Mutating a minibinder against a DUF2314 protein

The target is a DUF2314 domain-containing protein from Alphaproteobacteria.

Target sequence: MNAAIAEAQEGFPRFKAAVAGQGGGPAIEVALVKYGFAAKTKGAEVEHVFLGDVHAKDGVLWGVVNADPVYTDEVSEGDAVMIEDARVSDWLYVIDGRGIGGFTFKLMWKTFSPLEKAAYRAQPPFLWLAHQLFD

Starting binder sequence: MSLKEKFEKAQKEKLYKAIGEAKNEEIQEKVLDIFDGLIMKVMKAKKEGKGKNMEKIIDELFKELDEEVEKFLKENN

Structure prediction before any mutation:
């Protein structure tokens, strides 16, 4: 897990360049960030939550909380979040039908029960992304 | 409702129904494999430029999916 987080953090400039449209490549189909929030109710330091609809606006990345968190009270589903690099633990995007990133997500997926996989796979964004990442 | 939204809703309902009918995690895993096959076929049809016929193709794929899931559960569940 720590090696996957380090790989994601090292590669985050690639994700940012892709989302910003730098380099003139094909359009991004989907962009997600795994982002850390303070976990108020458990004494745990950080809860990681997926942000969807990741986009650049005036040189700043924004994302939207994908689902209600379990422990943190910093955010709720649908909240817009300005993305700070230091709080990012993973990222992924789809370009030209191919998924890039998902370094920690790929490890987590291997440990999921069929019911846990179904919860992710049943609806967007992972309905379409899981296939793109695990071919 | 758009074709995309209709597809997403229908496959979600069918997935949870089939997962709920499966007696154990081994059977549930096989059900997921069958549904992954549906997604791969939809993505292939989209990539091959069959967009004009996508509603008909999706209807046919759902019929095939229902038959495959029913047969699998009857034989293995």
């Amino acid at each position: 897990m720590n090696a996957a987080i380090a790989e994601a953090q090292e590669g985050f400039p690639r994700f940012k360049a892709a989302v910003a449209g730098q380099g003139g490549g094909p359009a991004i189909e989907v962009a997600l960030v795994k982002y850390g929030f303070a976990a108020k109710t458990k004494g745990a330091e950080v809860e990681h939550v997926f942000l969807g609809d990741v986009h650049a606006k005036d040189g700043v990345l924004w994302g939207v909380v994908n689902a209600d968190p379990v422990y943190t009270d910093e955010v709720s589903e649908g909240d817009a979040v300005m993305i700070e690099d230091a709080r990012v633990s993973d990222w992924l995007y789809v370009i030209d039908g191919r998924g890039i990133g998902g370094f920690t997500f790929k490890l987590m997926w291997k440990t999921f029960s069929p019911l846990e996989k179904a919860a992710y796979r049943a609806q967007p964004p992972f309905l379409w992304l899981a296939h793109q990442l695990f071919d | 409702m758009s074709l995309k939204e209709k597809f997403e809703k229908a496959q979600k309902e069918k997935l949870y129904k089939a997962i709920g009918e499966a007696k154990n995690e081994e059977i549930q895993e096989k059900v997921l494999d069958i549904f992954d096959g549906l997604i791969m076929k939809v993505m292939k049809a989209k990539k091959e430029g069959k967009g004009k016929n996508m509603e008909k193709i999706i209807d046919e794929l759902f019929k095939e999916l229902d038959e495959e899931v029913e047969k699998f559960l009857k034989e293995n569940n």

Every structure and binding effect described here is computed rather than measured.

The first binder mutant is Gln11Trp + Phe35Trp + Met40Thr, and its predicted binding is much weaker. In the starting design, Gln11 hydrogen-bonds to the backbone of target Ala122 and touches target Leu127, Met40 rests on target His131, and Phe35 has no steady contact. The mutant has no reliable placement on the target, so contacts cannot show which mutation is responsible. The starting design remains the current lead.

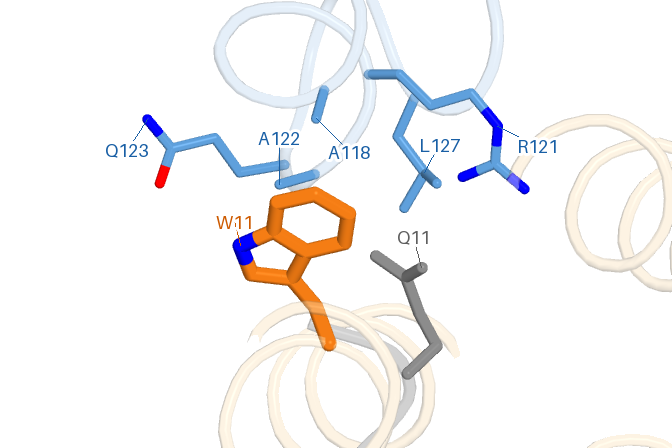
Gln11Trp is overlaid on the starting pose, with the old side chain gray, the new one orange, and target Ala118, Arg121, Ala122, Gln123 and Leu127 blue. Here and below, any dashes link polar atoms that lie close in one sampled model; the text follows the consensus of the predictions, so the two can differ.

With Phe7Leu + Gln11Phe + Ile27Val, the modelled interaction gets stronger. Phe11 gives up glutamine's hydrogen bond and lies against target Arg121 and Leu127, Leu7 keeps the contact with target Trp128, and Val27 stays off the interface. Binder Lys4 and Glu8 gain packing against target Trp128, while Lys12 loses a hydrogen bond to target Gln123. Added nonpolar contact may outweigh the lost bonds, although no mutation is isolated. This mutant becomes the current lead.

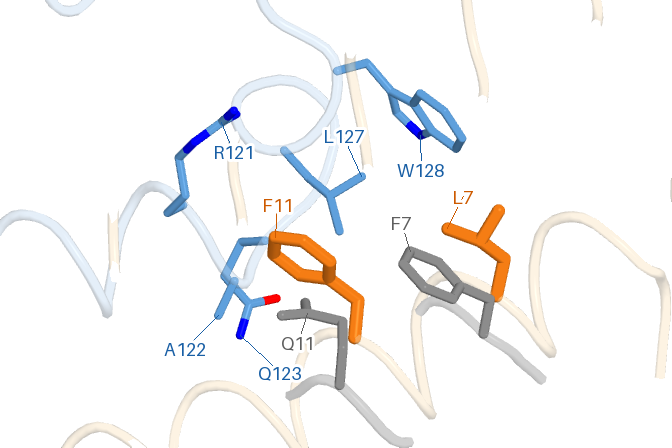
Gln11Phe and Phe7Leu are shown with target Arg121, Leu127 and Trp128.

Phe11Val + Val31Leu + Lys46Phe makes predicted binding much weaker, and no dependable complex emerges. Of the replaced residues, only Phe11 steadily contacts the target, so losing its ring is a plausible cause.

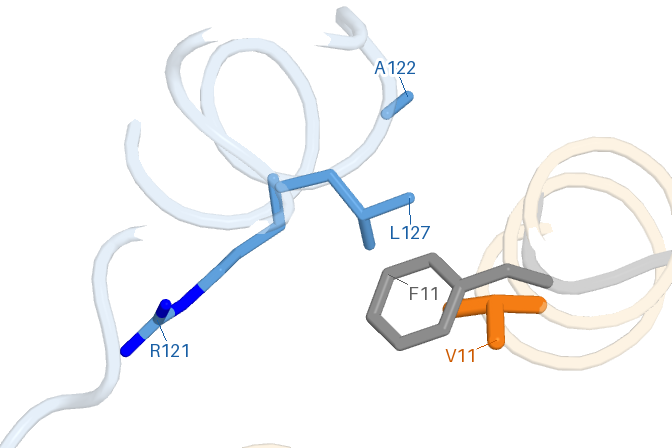
Phe11Val is shown with target Arg121, Ala122 and Leu127.

Met43Tyr alone strengthens the modelled interaction. Where methionine touches only target Trp128, tyrosine also reaches target Glu29, Val94 and Gly97 and hydrogen-bonds to the Trp128 backbone. Binder Lys46 gains a salt bridge to target Glu29, while Ile39 loses its packing against target Leu127. A broad ring tipped with a hydroxyl seems suited to this site, which offers both packing surface and a backbone partner. Tyr43 joins the current lead.

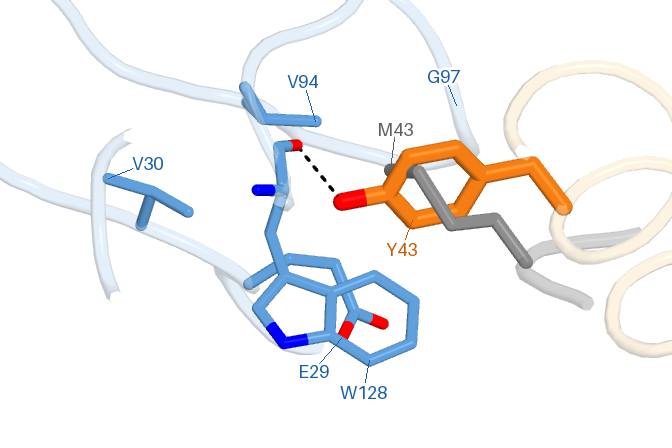
Met43Tyr is shown with target Glu29, Val94, Gly97 and Trp128.

For Tyr43Val, predicted binding is much weaker. Valine only grazes target Trp128 and His131, and the salt bridge from binder Lys46 to target Glu29 disappears. The side chain is probably too short to span the site, and it cannot replace tyrosine's hydrogen bond.

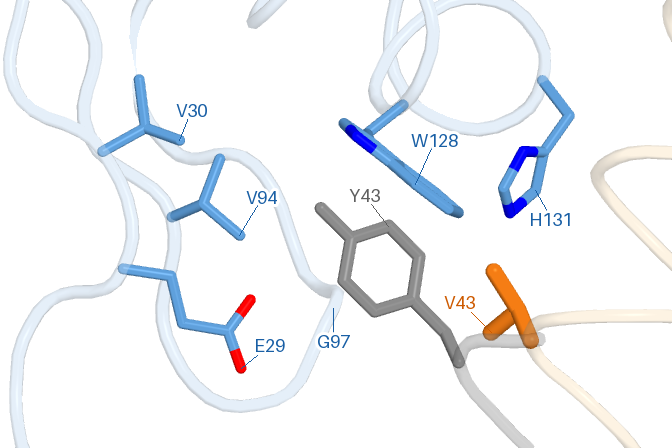
Tyr43Val is shown with target Glu29, Val94, Trp128 and His131.

The modelled interaction gets far weaker with Phe11Met, and the binder's position becomes uncertain. Since this mutation stands alone, hydrophobicity appears insufficient at position 11. A flat, rigid ring may cover target Leu127 and the aliphatic stem of target Arg121 better than a flexible chain can.

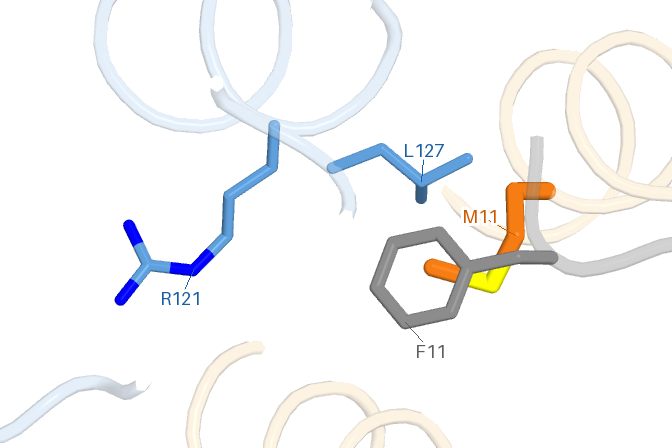
Phe11Met is shown with target Arg121 and Leu127.

Leu15Ala + Gln28Met + Leu32Ala gives much weaker predicted binding, with no settled binding mode. In the current lead, Leu15 covers target Ala118, Arg121 and Ala122, Leu32 covers target Pro114, Lys117 and Ala118, and Gln28 touches the same proline. The target's alanines project very little, so shortening both leucines probably leaves a gap along this helix.

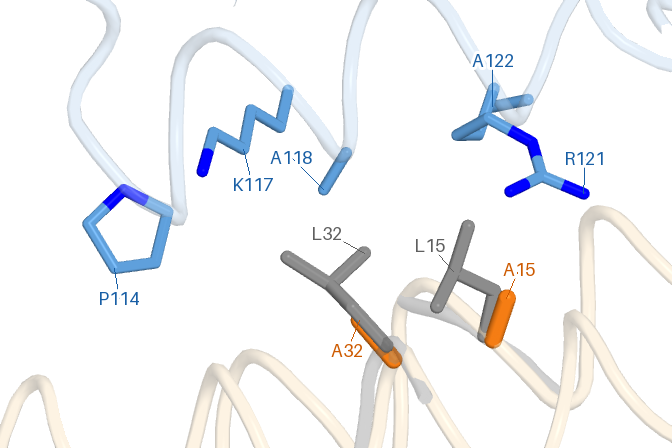
Leu32Ala and Leu15Ala are overlaid on the lead's pose beside target Pro114, Ala118 and Ala122.

Predicted binding is also much weaker for Lys12Trp + Ile19Tyr + Leu32Trp, which cannot be placed with confidence. Before mutation, Lys12 touches target Ala122 and Ile19 brushes target Leu115 and Ala118, on the helix that binder Leu32 also meets. Large rings may crowd this surface.

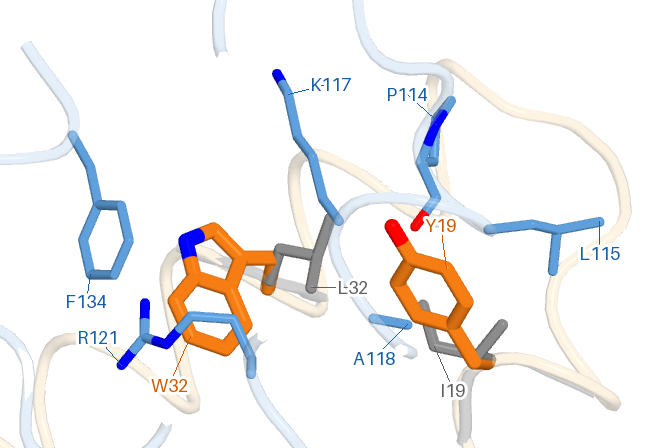
Leu32Trp and Ile19Tyr are overlaid on the lead's pose beside target Pro114, Leu115 and Ala118.

Glu8Met + Lys12Ile + Leu15Ser greatly weakens the modelled interaction and leaves the complex poorly defined. In the current lead, Glu8 lies against target Pro124, Leu127 and Trp128 and hydrogen-bonds to the tryptophan. Methionine is a poor partner for that bond, and serine lacks the nonpolar bulk of Leu15, so either loss could contribute.

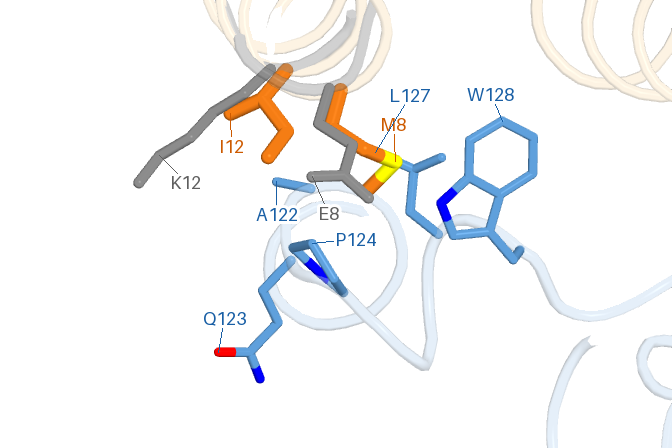
Glu8Met and Lys12Ile are overlaid on the lead's pose beside target Ala122, Pro124 and Trp128.

With Glu8Phe + Asp36Gln + Met40His, predicted binding is far weaker. The mutations remove Glu8's hydrogen-bonding group and the charge that pairs Asp36 with target Arg121, and they change the residue facing target His131. The polar losses are plausible causes, but there is no trustworthy pose to check.

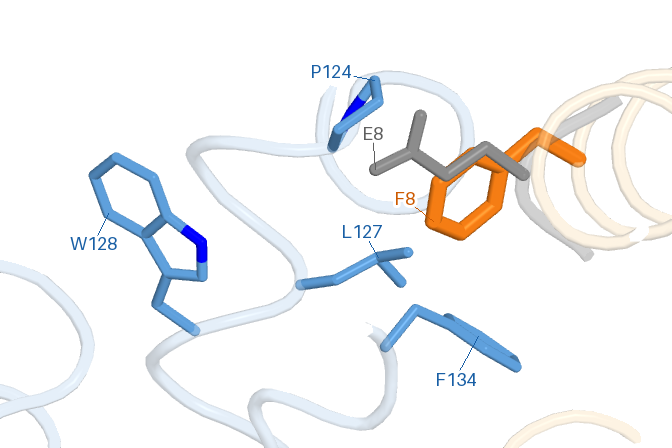
Glu8Phe is shown with target Pro124, Leu127 and Trp128.

The mutant Leu32Arg + Tyr43Ile + Lys47His has a much weaker modelled interaction and no clear placement. Arginine would bring positive charge near target Lys117, isoleucine lacks Tyr43's ring and hydroxyl, and histidine is unlikely to keep Lys47's salt bridge to target Asp96. Any of these may matter.

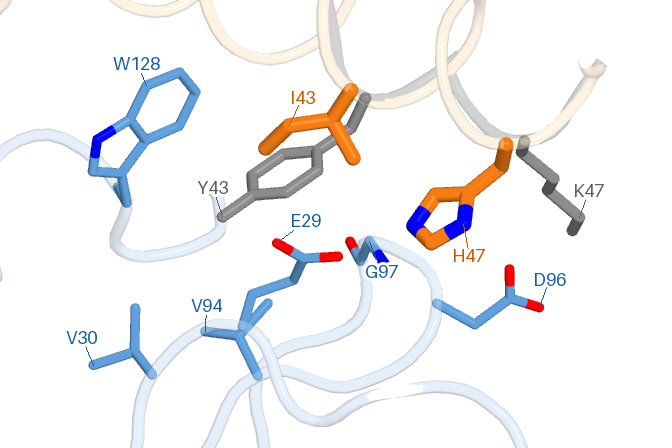
Tyr43Ile and Lys47His are overlaid on the lead's pose beside target Glu29, Asp96 and Trp128.

Asp36Glu + Ile39Phe + Lys47Asn sharply weakens predicted binding, leaving the new contacts unknown. Glutamate keeps the charge facing target Arg121 but adds length, and asparagine removes the charge facing target Asp96. Ile39 only skims target Arg121, Leu127 and Leu129, yet light contact need not mean there is room for a ring.

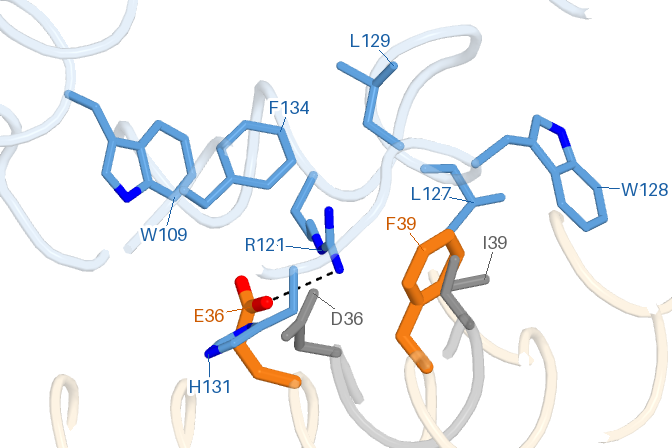
Asp36Glu and Ile39Phe are shown with target Arg121, Leu127, Leu129 and His131.

Met40Leu leaves predicted binding about the same. Leucine rests on target His131 just as methionine does, suggesting that this contact is not selective about shape. The current lead keeps Met40.

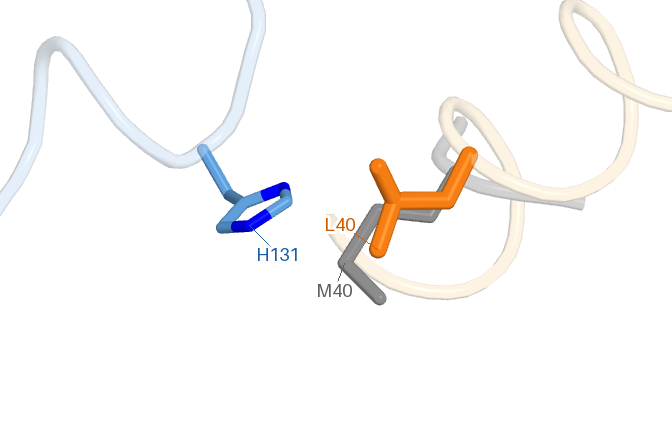
Met40Leu is shown with target His131.

For Glu8Ile + Leu15Tyr + Leu32Val, the modelled interaction gets much weaker, and no convincing arrangement is found. Isoleucine cannot reproduce Glu8's hydrogen bond to target Trp128. Enlarging one leucine while shrinking the other may also spoil the fit around target Ala118.

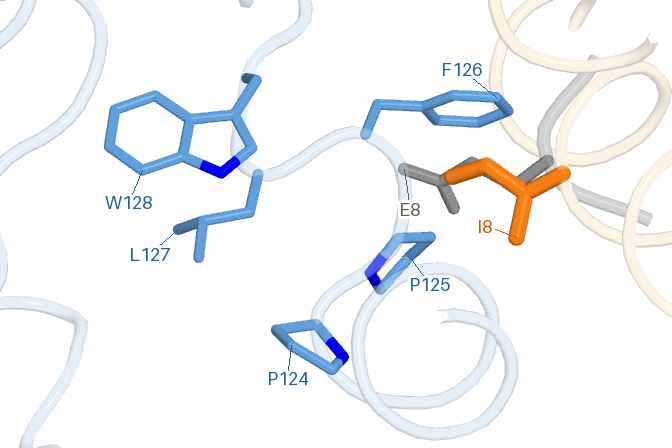
Glu8Ile is shown with target Pro124, Leu127 and Trp128.

Phe11Val + Leu15Gln + Lys47Pro gives far weaker predicted binding. Val11 still touches target Leu127 but no longer reaches target Arg121. Gln15 hydrogen-bonds to target Arg121 and the Ala118 backbone while losing target Ala122. Pro47 drops the salt bridge to target Asp96 and may distort its own helix. The new hydrogen bonds apparently do not offset these losses.

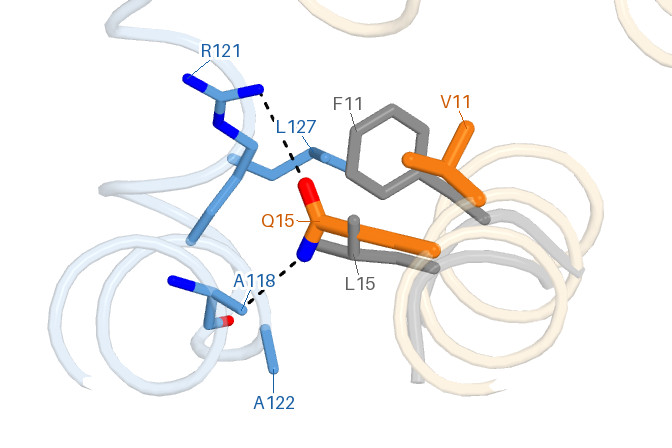
Leu15Gln and Phe11Val are shown with target Ala118, Arg121, Ala122 and Leu127.

The modelled interaction is much weaker with Tyr16Leu + Tyr43Met + Lys46Met. Leu16 preserves the contact with target Ala122, but Met43 reaches only target Trp128, and Met46 trades the salt bridge to target Glu29 for a faint touch on that tryptophan. This undoes the contacts gained with Met43Tyr, making positions 43 and 46 the likelier causes.

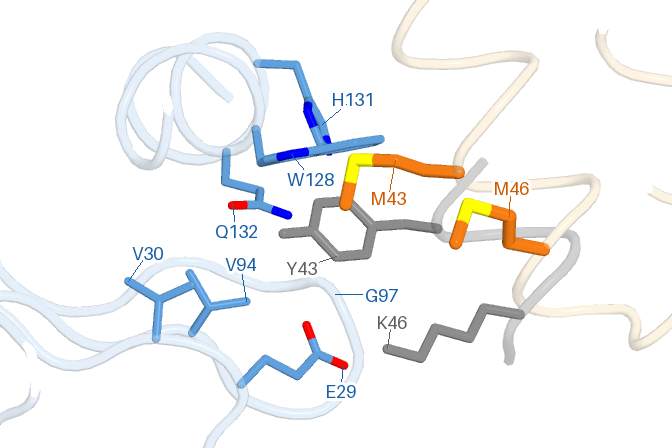
Tyr43Met and Lys46Met are shown with target Glu29, Val94, Gly97 and Trp128.

Lys4Asn + Leu15Glu + Tyr16Asn makes predicted binding much weaker, with no reliable pose. In the current lead, Lys4 leans on target Trp128 and Tyr16 on target Ala122, and the shorter asparagines may not reach. Glu15 would also put a charge against the target's alanines, where shedding water is likely costly.

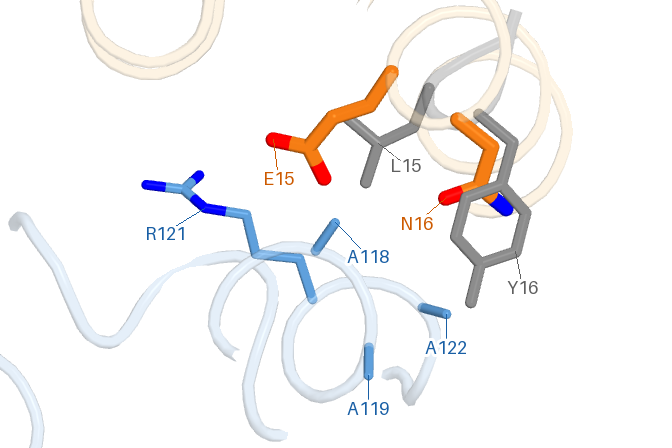
Leu15Glu and Tyr16Asn are shown with target Ala118, Arg121 and Ala122.

With Tyr16Leu + Lys17Glu + Met40Ser, predicted binding is stronger. Leu16 touches target Ala122 as tyrosine does, position 17 stays off the interface, and Ser40 retains only a glancing contact with target His131. Binder Lys12 gains a contact with target Gln123. These small shifts do not clearly explain the gain, and no single mutation can take credit. All three enter the current lead.

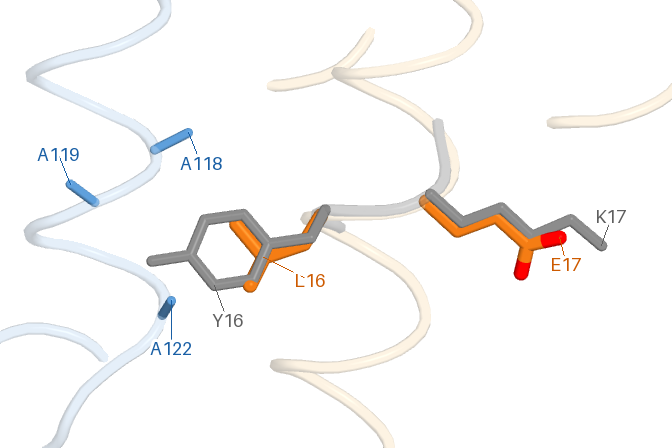
Tyr16Leu and Lys17Glu are shown with target Ala118, Ala119 and Ala122.

The best design overall carries Phe7Leu + Gln11Phe + Tyr16Leu + Lys17Glu + Ile27Val + Met40Ser + Met43Tyr. Its predicted binding is far stronger than that of the starting design, and its interface is modelled with confidence.

Final binder sequence: MSLKEKLEKAFKEKLLEAIGEAKNEEVQEKVLDIFDGLISKVYKAKKEGKGKNMEKIIDELFKELDEEVEKFLKENN

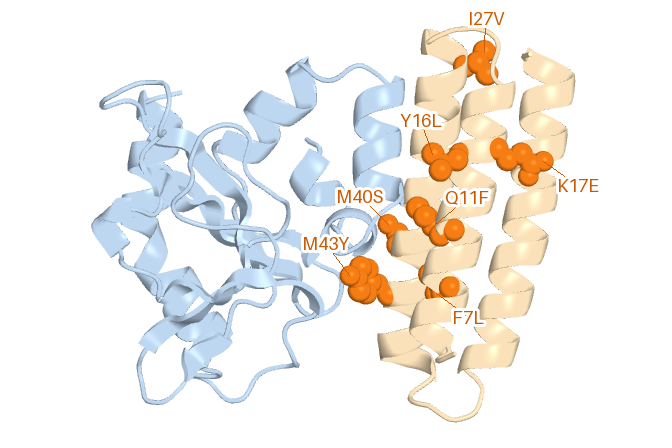
The whole final complex is shown with the target pale blue, the binder pale orange, and side chains that differ from the start as orange spheres.

Against this target, the predictions favor aromatic residues at binder positions 11 and 43: phenylalanine against target Leu127, and tyrosine reaching from target Trp128 to target Glu29, Val94 and Gly97. Single mutations support both choices. On the less direct evidence of combined mutations, they also favor medium-sized nonpolar side chains, Leu15 and Leu32, around target Ala118, and a hydrogen-bond acceptor, Glu8, beside target Trp128. The favored design pairs complementary charges as well, with binder Glu29, Asp36, Lys46 and Lys47 meeting target Lys117, Arg121, Glu29 and Asp96, respectively.

Binder positions 16 and 40 appear more forgiving and accept smaller side chains. The predictions argue against replacing either aromatic anchor with a nonaromatic chain, and they suggest caution about resizing Leu15 and Leu32, making them polar, or giving up Glu8's hydrogen bond and the salt bridges.